# Changes to a minibinder against a fasciclin domain-containing protein

The target is a fasciclin domain-containing protein from the Alteromonas/Salinimonas group.

Target sequence: MKLINSMKYLLALSCALLSMSVVANHHGEKKSHDIVQVLQNDEQFSTLVKAIEAAGITDILKDSGDITVFAPNNTAFEKLPEGKLDELLKPENKEKLVKVLTYHVAEGKIDAEQAAANKYAESLEGTNLQLMVKGSRMTVEKTMIVEENIRANNGIVHVIEKVLMPKS

Starting binder: SEAEIQEEIKEARELLHDTQIFVRLLRMFLKRQEADLRELQRQGPGSRPAIEREALVKTVQMQIAMNQALIEMIRAYIRELQ

The two are predicted to dock like this:
Amino acid sequence: MKLINSMKYLLALSCALLSMSVVANHHGEKKSHDIVQVLQNDEQFSTLVKAIEAAGITDILKDSGDITVFAPNNTAFEKLPEGKLDELLKPENKEKLVKVLTYHVAEGKIDAEQAAANKYAESLEGTNLQLMVKGSRMTVEKTMIVEENIRANNGIVHVIEKVLMPKS
Amino acid sequence: SEAEIQEEIKEARELLHDTQIFVRLLRMFLKRQEADLRELQRQGPGSRPAIEREALVKTVQMQIAMNQALIEMIRAYIRELQ
Repeated sequence: MKLINSMKYLLALSCALLSMSVVANHHGEKKSHDIVQVLQNDEQFSTLVKAIEAAGITDILKDSGDITVFAPNNTAFEKLPEGKLDELLKPENKEKLVKVLTYHVAEGKIDAEQAAANKYAESLEGTNLQLMVKGSRMTVEKTMIVEENIRANNGIVHVIEKVLMPKS
Repeated sequence: SEAEIQEEIKEARELLHDTQIFVRLLRMFLKRQEADLRELQRQGPGSRPAIEREALVKTVQMQIAMNQALIEMIRAYIRELQ
């Protein structure tokens, strides 16, 4: 048996233990307009919400510190090659799906003004997202943000019409 | 063989990256739980909700430490393969 398989098992166990702790913690809390609820309340993000659920990160994003989500709408997912979304949603591809989703997430509340100042944001995936302001519009990784500064209690959502893929 | 070693290095690097992402997620979750704990302690030091939240904070801190150790094990493993 390879040592790497034991290490993969340890990570999977750690993820499972956290999910159980997060669920127990939610039992007595009142829900607010957290970032996931903002996404859930708008039909244009129905595919993104399904992806977040399949990746198993719904509750951790709801209870996170401040984040910025560059949220692909349903139009963005429709631009993926045929079958690509279905492939990513398979249980065996959960780690790849987490990679793609966390590439869309940055730490902190980054509005359009901060994007102009910073030029880059580090994603939770670990690689940088290039931010530009061109006239009155903001882009992330050369993709136009079609609706910006949607506020939540723990973050900001910026809407994009293309799914960003980490280079990895 | 050399091809088998390079494939194993690739798998280990992917696992390293997955573990680093998980630590980042844990840290973002921890920040929120620490803020909630401080508010619960301010409202009622030693209350049952504060005690339960402190246990959660400590559990998440332990998970971060364990996964940081796993990161170092994976790095050492990659160095041995190279």

All structures and effects on binding here are computed, and none has been tested experimentally.

## Trial 1: I21P

I21P is a predicted gain for binding and becomes the baseline. In the binder's first helix, proline still meets target K99 and E125 but leaves T102. Binder H17 loses its hydrogen bonds to target E125, while binder T19, R24 and L25 reach target L11, G126 and I57, respectively. The compact ring may let the helix settle differently.

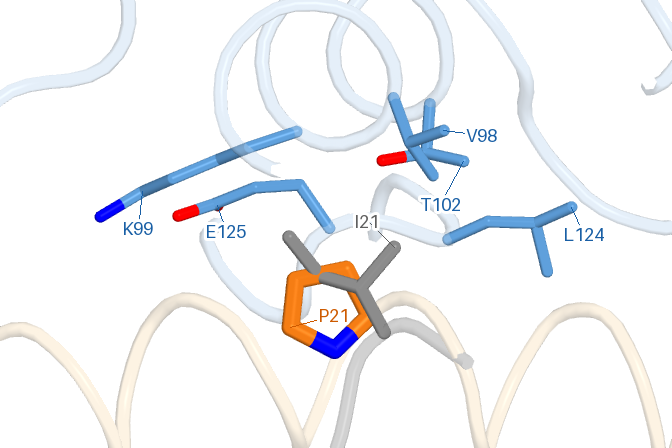
I21P beside target K99, T102 and E125, with the old side chain gray, the new one orange and target residues blue. These views use one predicted model apiece and draw its polar contacts as dashes; a bond that most other predictions lack is treated as absent in the text.

## Trial 2: R24V/L25I

Where R24V/L25I is made, predicted affinity falls sharply. In the baseline, binder R24 lies against target L124, E125 and G126, and binder L25 against target I57 and I60. The variant has no reliable placement. Beta-branched side chains may fit poorly here, though neither change is isolated.

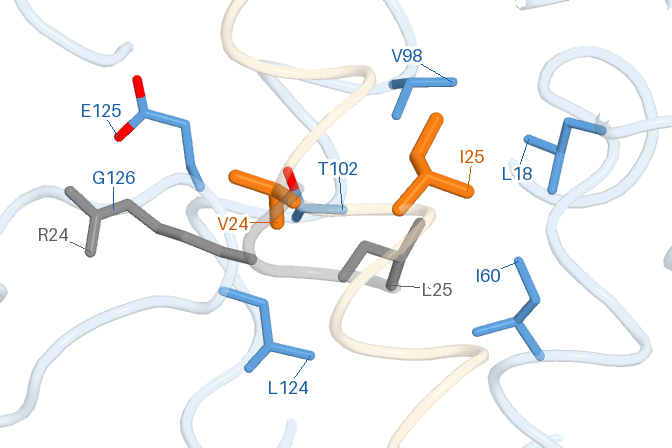
R24V/L25I near target I60, T102, L124 and E125.

## Trial 3: E8V/L25V

I'd call E8V/L25V a heavy loser for predicted binding, with no dependable bound structure. Binder E8 only grazes target K2 in the baseline, so disturbing L25's fit against target I57 and I60 seems the likelier cause.

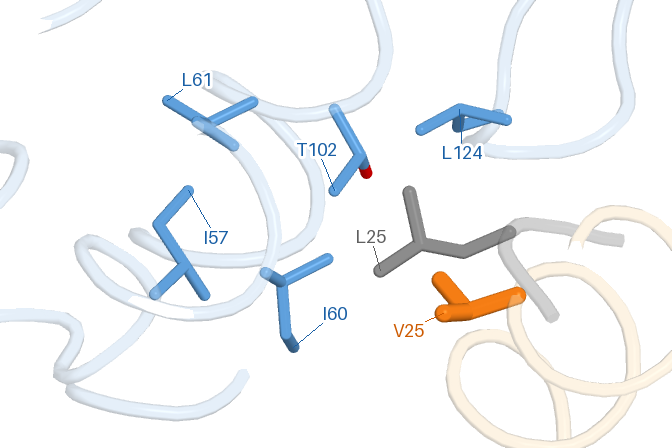
L25V among target I57, I60 and T102.

## Trial 4: K31R/R53K

K31R/R53K is a modeled gain for binding, and both changes carry forward. Binder R31 keeps the salt bridge to target E107. On the second helix, K53 forms one with target D63, which arginine only brushed. That pairing may help, but either change could be responsible.

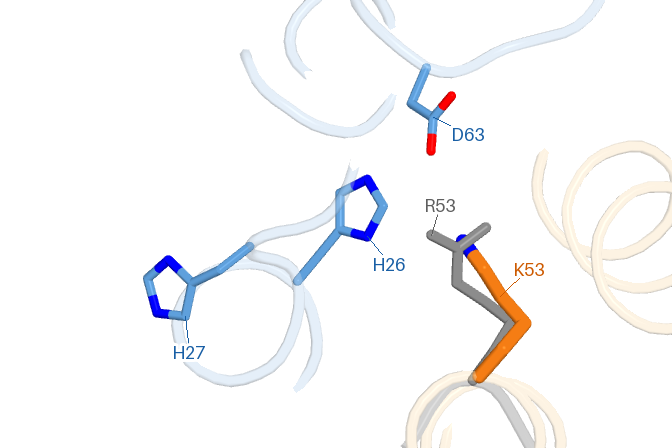
R53K near target H26, H27 and D63.

## Trial 5: P21I/Q68K

With P21I/Q68K, computed affinity drops steeply. Binder position 68 has no lasting target contact either way. Isoleucine regains target T102 and binder H17 recovers its hydrogen bonds, but binder D18 loses its salt bridge to target K96, and binder L25 leaves target I57.

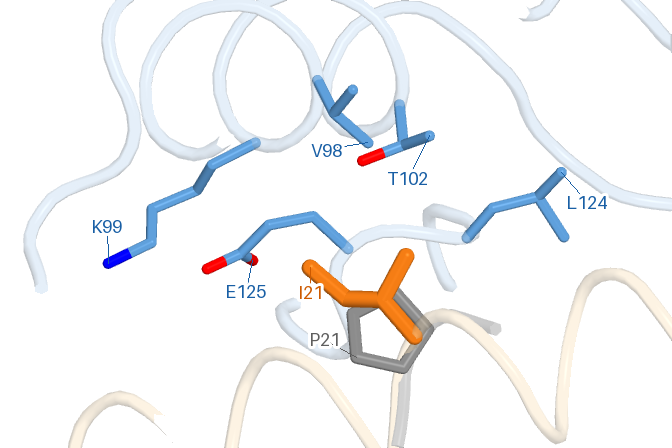
P21I beside target K99, T102 and E125.

## Trial 6: S47T/N67L

I'd call S47T/N67L neutral for predicted binding, and the baseline stays. Binder loop position 47 remains uninvolved. At binder position 67, leucine trades a hydrogen bond to target S14 for packing against it, suggesting that the bond is dispensable.

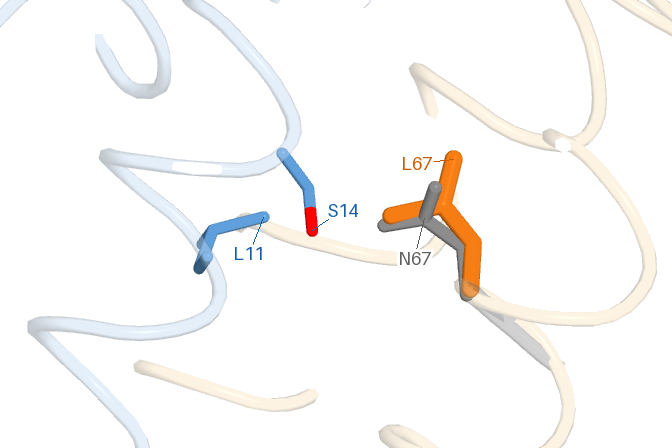
N67L beside target L11 and S14.

## Trial 7: P21Y/L70R

P21Y/L70R is a large predicted loss, leaving the binder's placement uncertain. Tyrosine may crowd proline's site against target K99 and E125, while arginine brings charge to where binder L70 meets the hydrophobic target residues M7, L10 and L11.

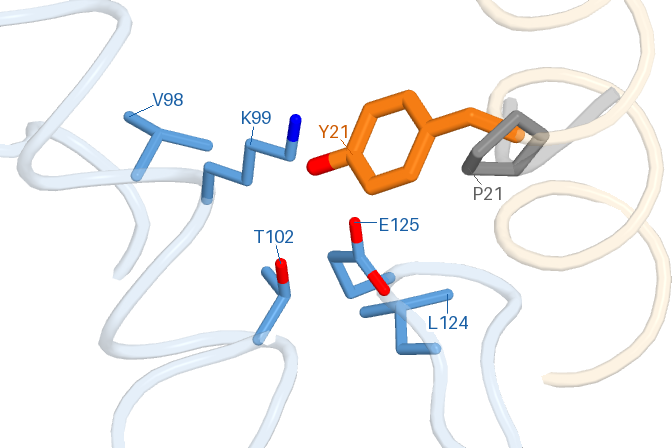
P21Y near target K99, T102 and E125.

## Trial 8: R32E/N67H

Where R32E/N67H is made, modeled affinity declines. Binder E32 stays against target S64 and G65 but lacks arginine's hydrogen bond to the S64 backbone. Binder H67 touches target L11 in place of hydrogen bonding to S14. Binder Q33 and K53 lose their links to target D63, perhaps because another acid nearby is unfavorable.

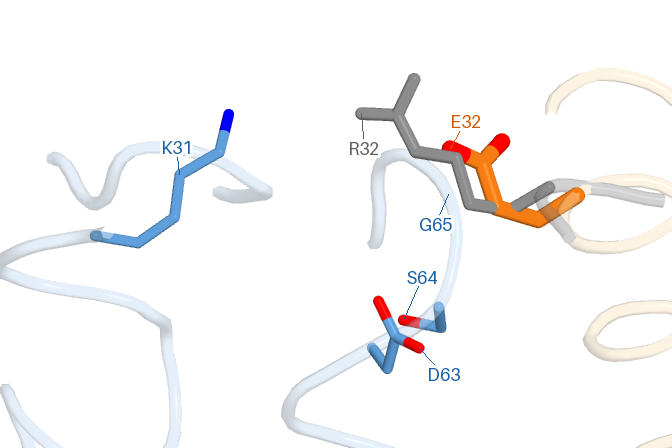
R32E beside target D63, S64 and G65.

## Trial 9: M28W/F29L/Q33E

I'd call M28W/F29L/Q33E a major loser for predicted binding, and no convincing complex emerges. In the baseline, binder M28 contacts target S64, I67, E107 and L124, binder F29 covers target V22, I60 and D63, and binder Q33 hydrogen bonds to that aspartate. Altered packing and charge repulsion could both contribute.

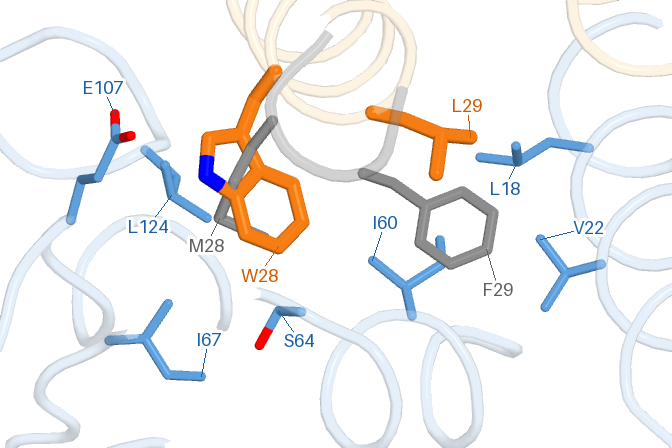
M28W/F29L among target V22, I60, I67 and L124.

## Trial 10: M28V

M28V is a computed loss for binding. Valine keeps target E107 and L124 but misses S64 and I67, suggesting that this position needs reach. Salt bridges from binder E11 and K53 to target K8 and D63, respectively, also disappear.

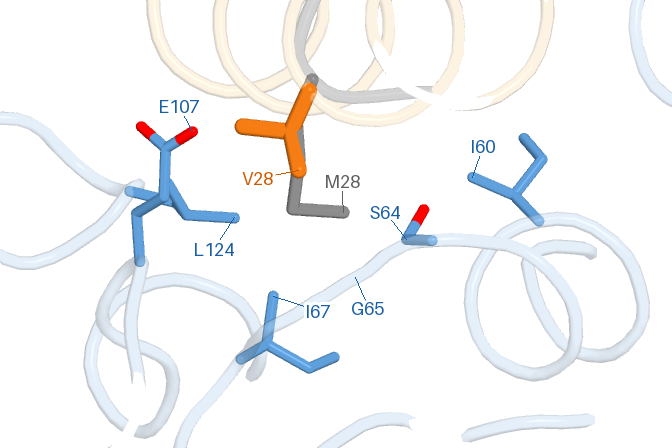
M28V near target S64, I67, E107 and L124.

## Trial 11: P21I

With P21I alone, predicted affinity plunges, so this change is enough to explain trial 5. Binder H17 again recovers its hydrogen bonds to target E125, while binder D18 loses target K96 and binder R24 loses packing against target E125 and G126. The arrangement around proline apparently matters more than those hydrogen bonds.

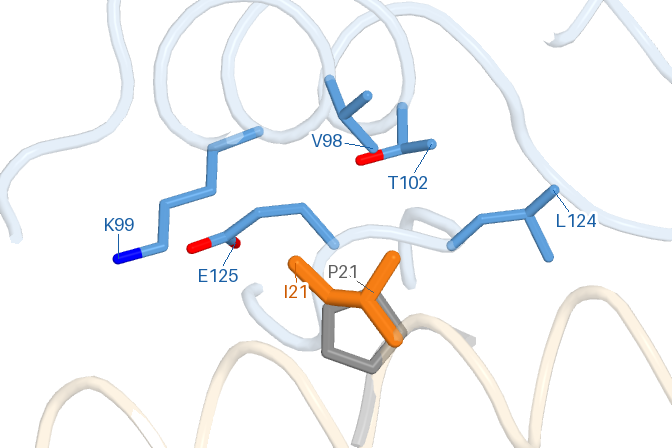
P21I among target K99, T102, L124 and E125.

## Trial 12: F22M/N67L/Y77R

I'd call F22M/N67L/Y77R a winner for predicted binding, and all three changes enter the baseline. Binder M22 keeps target C15 but leaves L18, binder L67 gives up the hydrogen bond to target S14 and just grazes L11, and binder R77 keeps target L3 but leaves M7. These sparser contacts do not explain the gain.

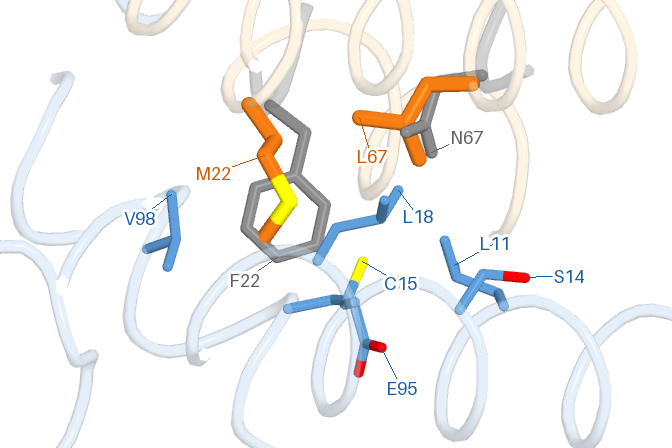
F22M/N67L near target L11, S14, C15 and L18.

## Trial 13: L25Q/L67K/M73R

L25Q/L67K/M73R is a severe predicted loss, without a trustworthy bound arrangement. In the baseline, binder L25 sits against target I57, I60 and T102, binder L67 skims target L11, and binder M73 meets target M7. Polar or charged replacements probably suit these largely nonpolar surfaces poorly.

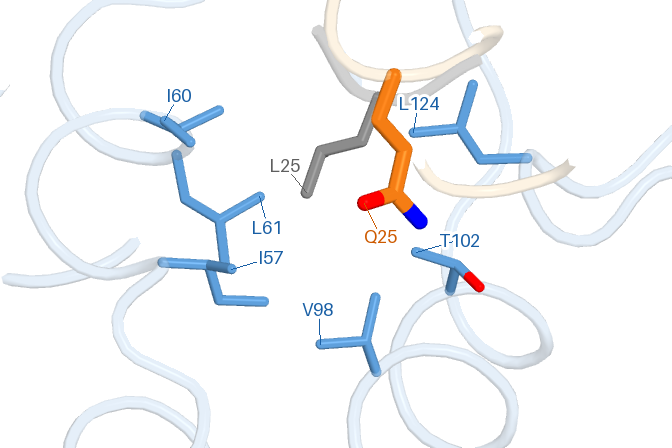
L25Q, superimposed on the baseline's pose, near target I57, I60 and T102.

## Trial 14: H17E/P21I

Where H17E/P21I is made, modeled affinity falls far below the baseline. Binder E17 forms a salt bridge with target K99, which histidine hardly reached, but binder D18 loses its bridges to target K96 and K99. The new pairing evidently cannot rescue a design carrying I21.

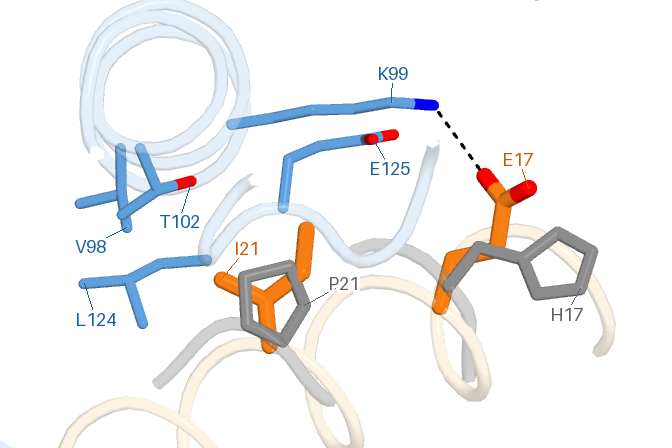
H17E/P21I beside target K99, T102 and E125.

## Trial 15: P21I/Q63H/R77Y

I'd call P21I/Q63H/R77Y a loser by a wide margin for computed binding. Packing expands, with binder H63 against target L17 and L18 and binder Y77 against target L3, I4 and M7. Yet binder D18 again loses its salt bridges, and trial 11 makes isoleucine the main suspect.

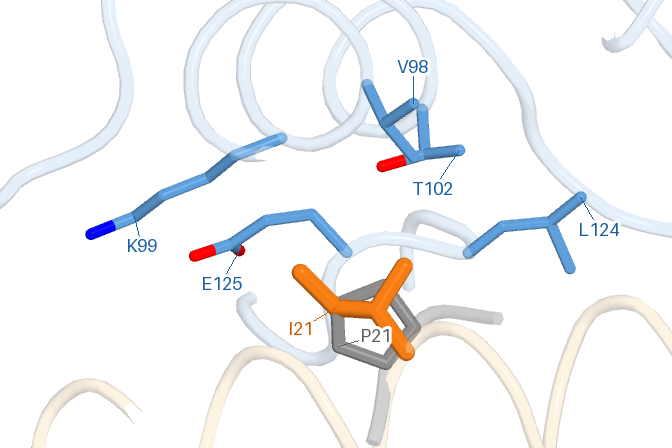
P21I near target V98, K99, T102 and E125.

## Trial 16: L25F/L26V

L25F/L26V is a large modeled loss, and the binder cannot be placed reliably. Binder L26 only brushes target I60 in the baseline, so suspicion falls on phenylalanine. Although hydrophobic, it may not match leucine's shape against target I57, I60 and T102.

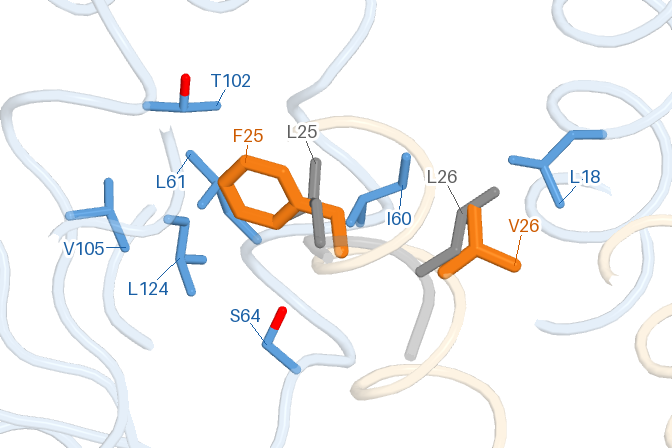
L25F/L26V among target L18, I60 and T102.

## Trial 17: P21W/I74F

With P21W/I74F, predicted affinity drops sharply and the bound structure is uncertain. Tryptophan may be too bulky beside target K99 and E125, as suspected for tyrosine. Enlarging binder I74, which rests on target M7, could also contribute.

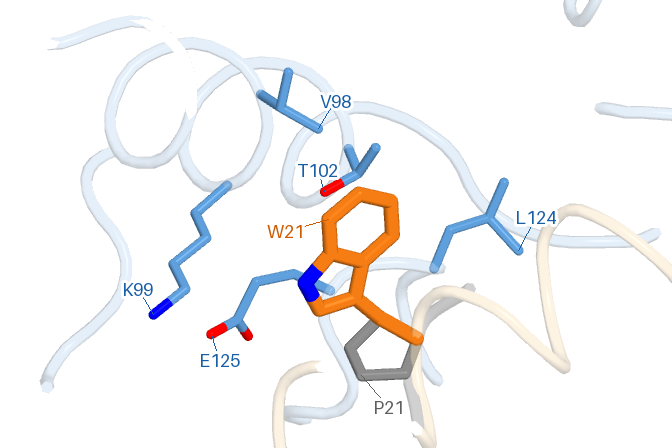
P21W beside target K99, T102 and E125.

## Trial 18: M22L/M28H/T59V

I'd call M22L/M28H/T59V neutral for predicted binding, and it is not kept. Binder L22 adds target L11, L18 and V98 to its C15 contact, while binder V59 loses target S21. Binder H28 retains target I67, E107 and L124, exchanging S64 for a hydrogen bond to the G65 backbone. Gains and losses may cancel.

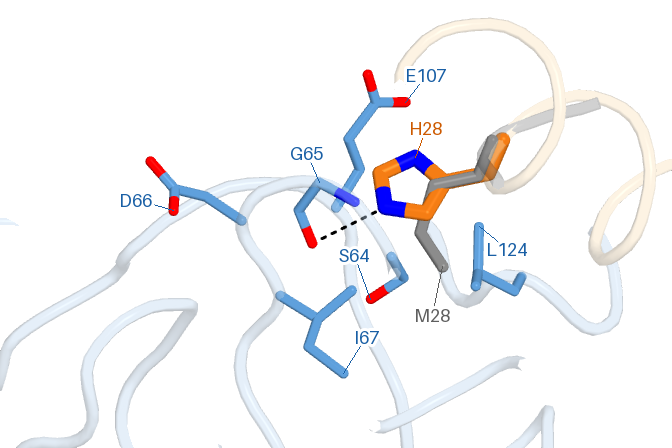
M28H near target G65, I67, E107 and L124.

## The design with I21P/F22M/K31R/R53K/N67L/Y77R

The baseline from trial 12 is the best overall. It is predicted to bind far better than the start, and its interface is modeled with confidence.

Final binder: SEAEIQEEIKEARELLHDTQPMVRLLRMFLRRQEADLRELQRQGPGSRPAIEKEALVKTVQMQIAMLQALIEMIRARIRELQ

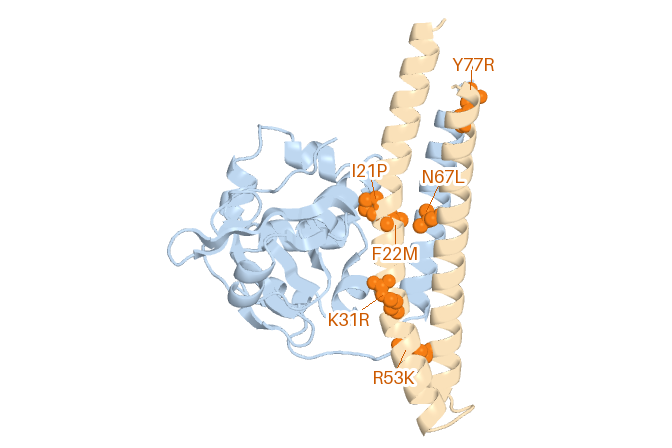
The whole complex, with the target pale blue, the binder pale orange and side chains that differ from the start as orange spheres.

## What this target wants from a binder

The predictions favor an interface carried mainly by the binder's first helix. Proline at 21, against target K99 and E125, has the clearest support. Leucine suits position 25, against target I57, I60 and T102. Position 28 appears to need enough reach to meet target I67, which methionine and histidine both have, and binder F29 covers target V22 and I60.

Around this core, the favored design pairs binder D18 with target K96 and K99, and binder R31 with target E107. Binder R24, R32 and Q33 hydrogen bond to the target backbone, while hydrophobic binder residues L15, L70, M73 and I74 gather around target M7.

The predictions argue against isoleucine at 21 and valine at 28. They also disfavor designs with large aromatics at 21, any tested replacement of L25, acids at 32 or 33, or arginine at 70 or 73, although those changes appear only in combinations.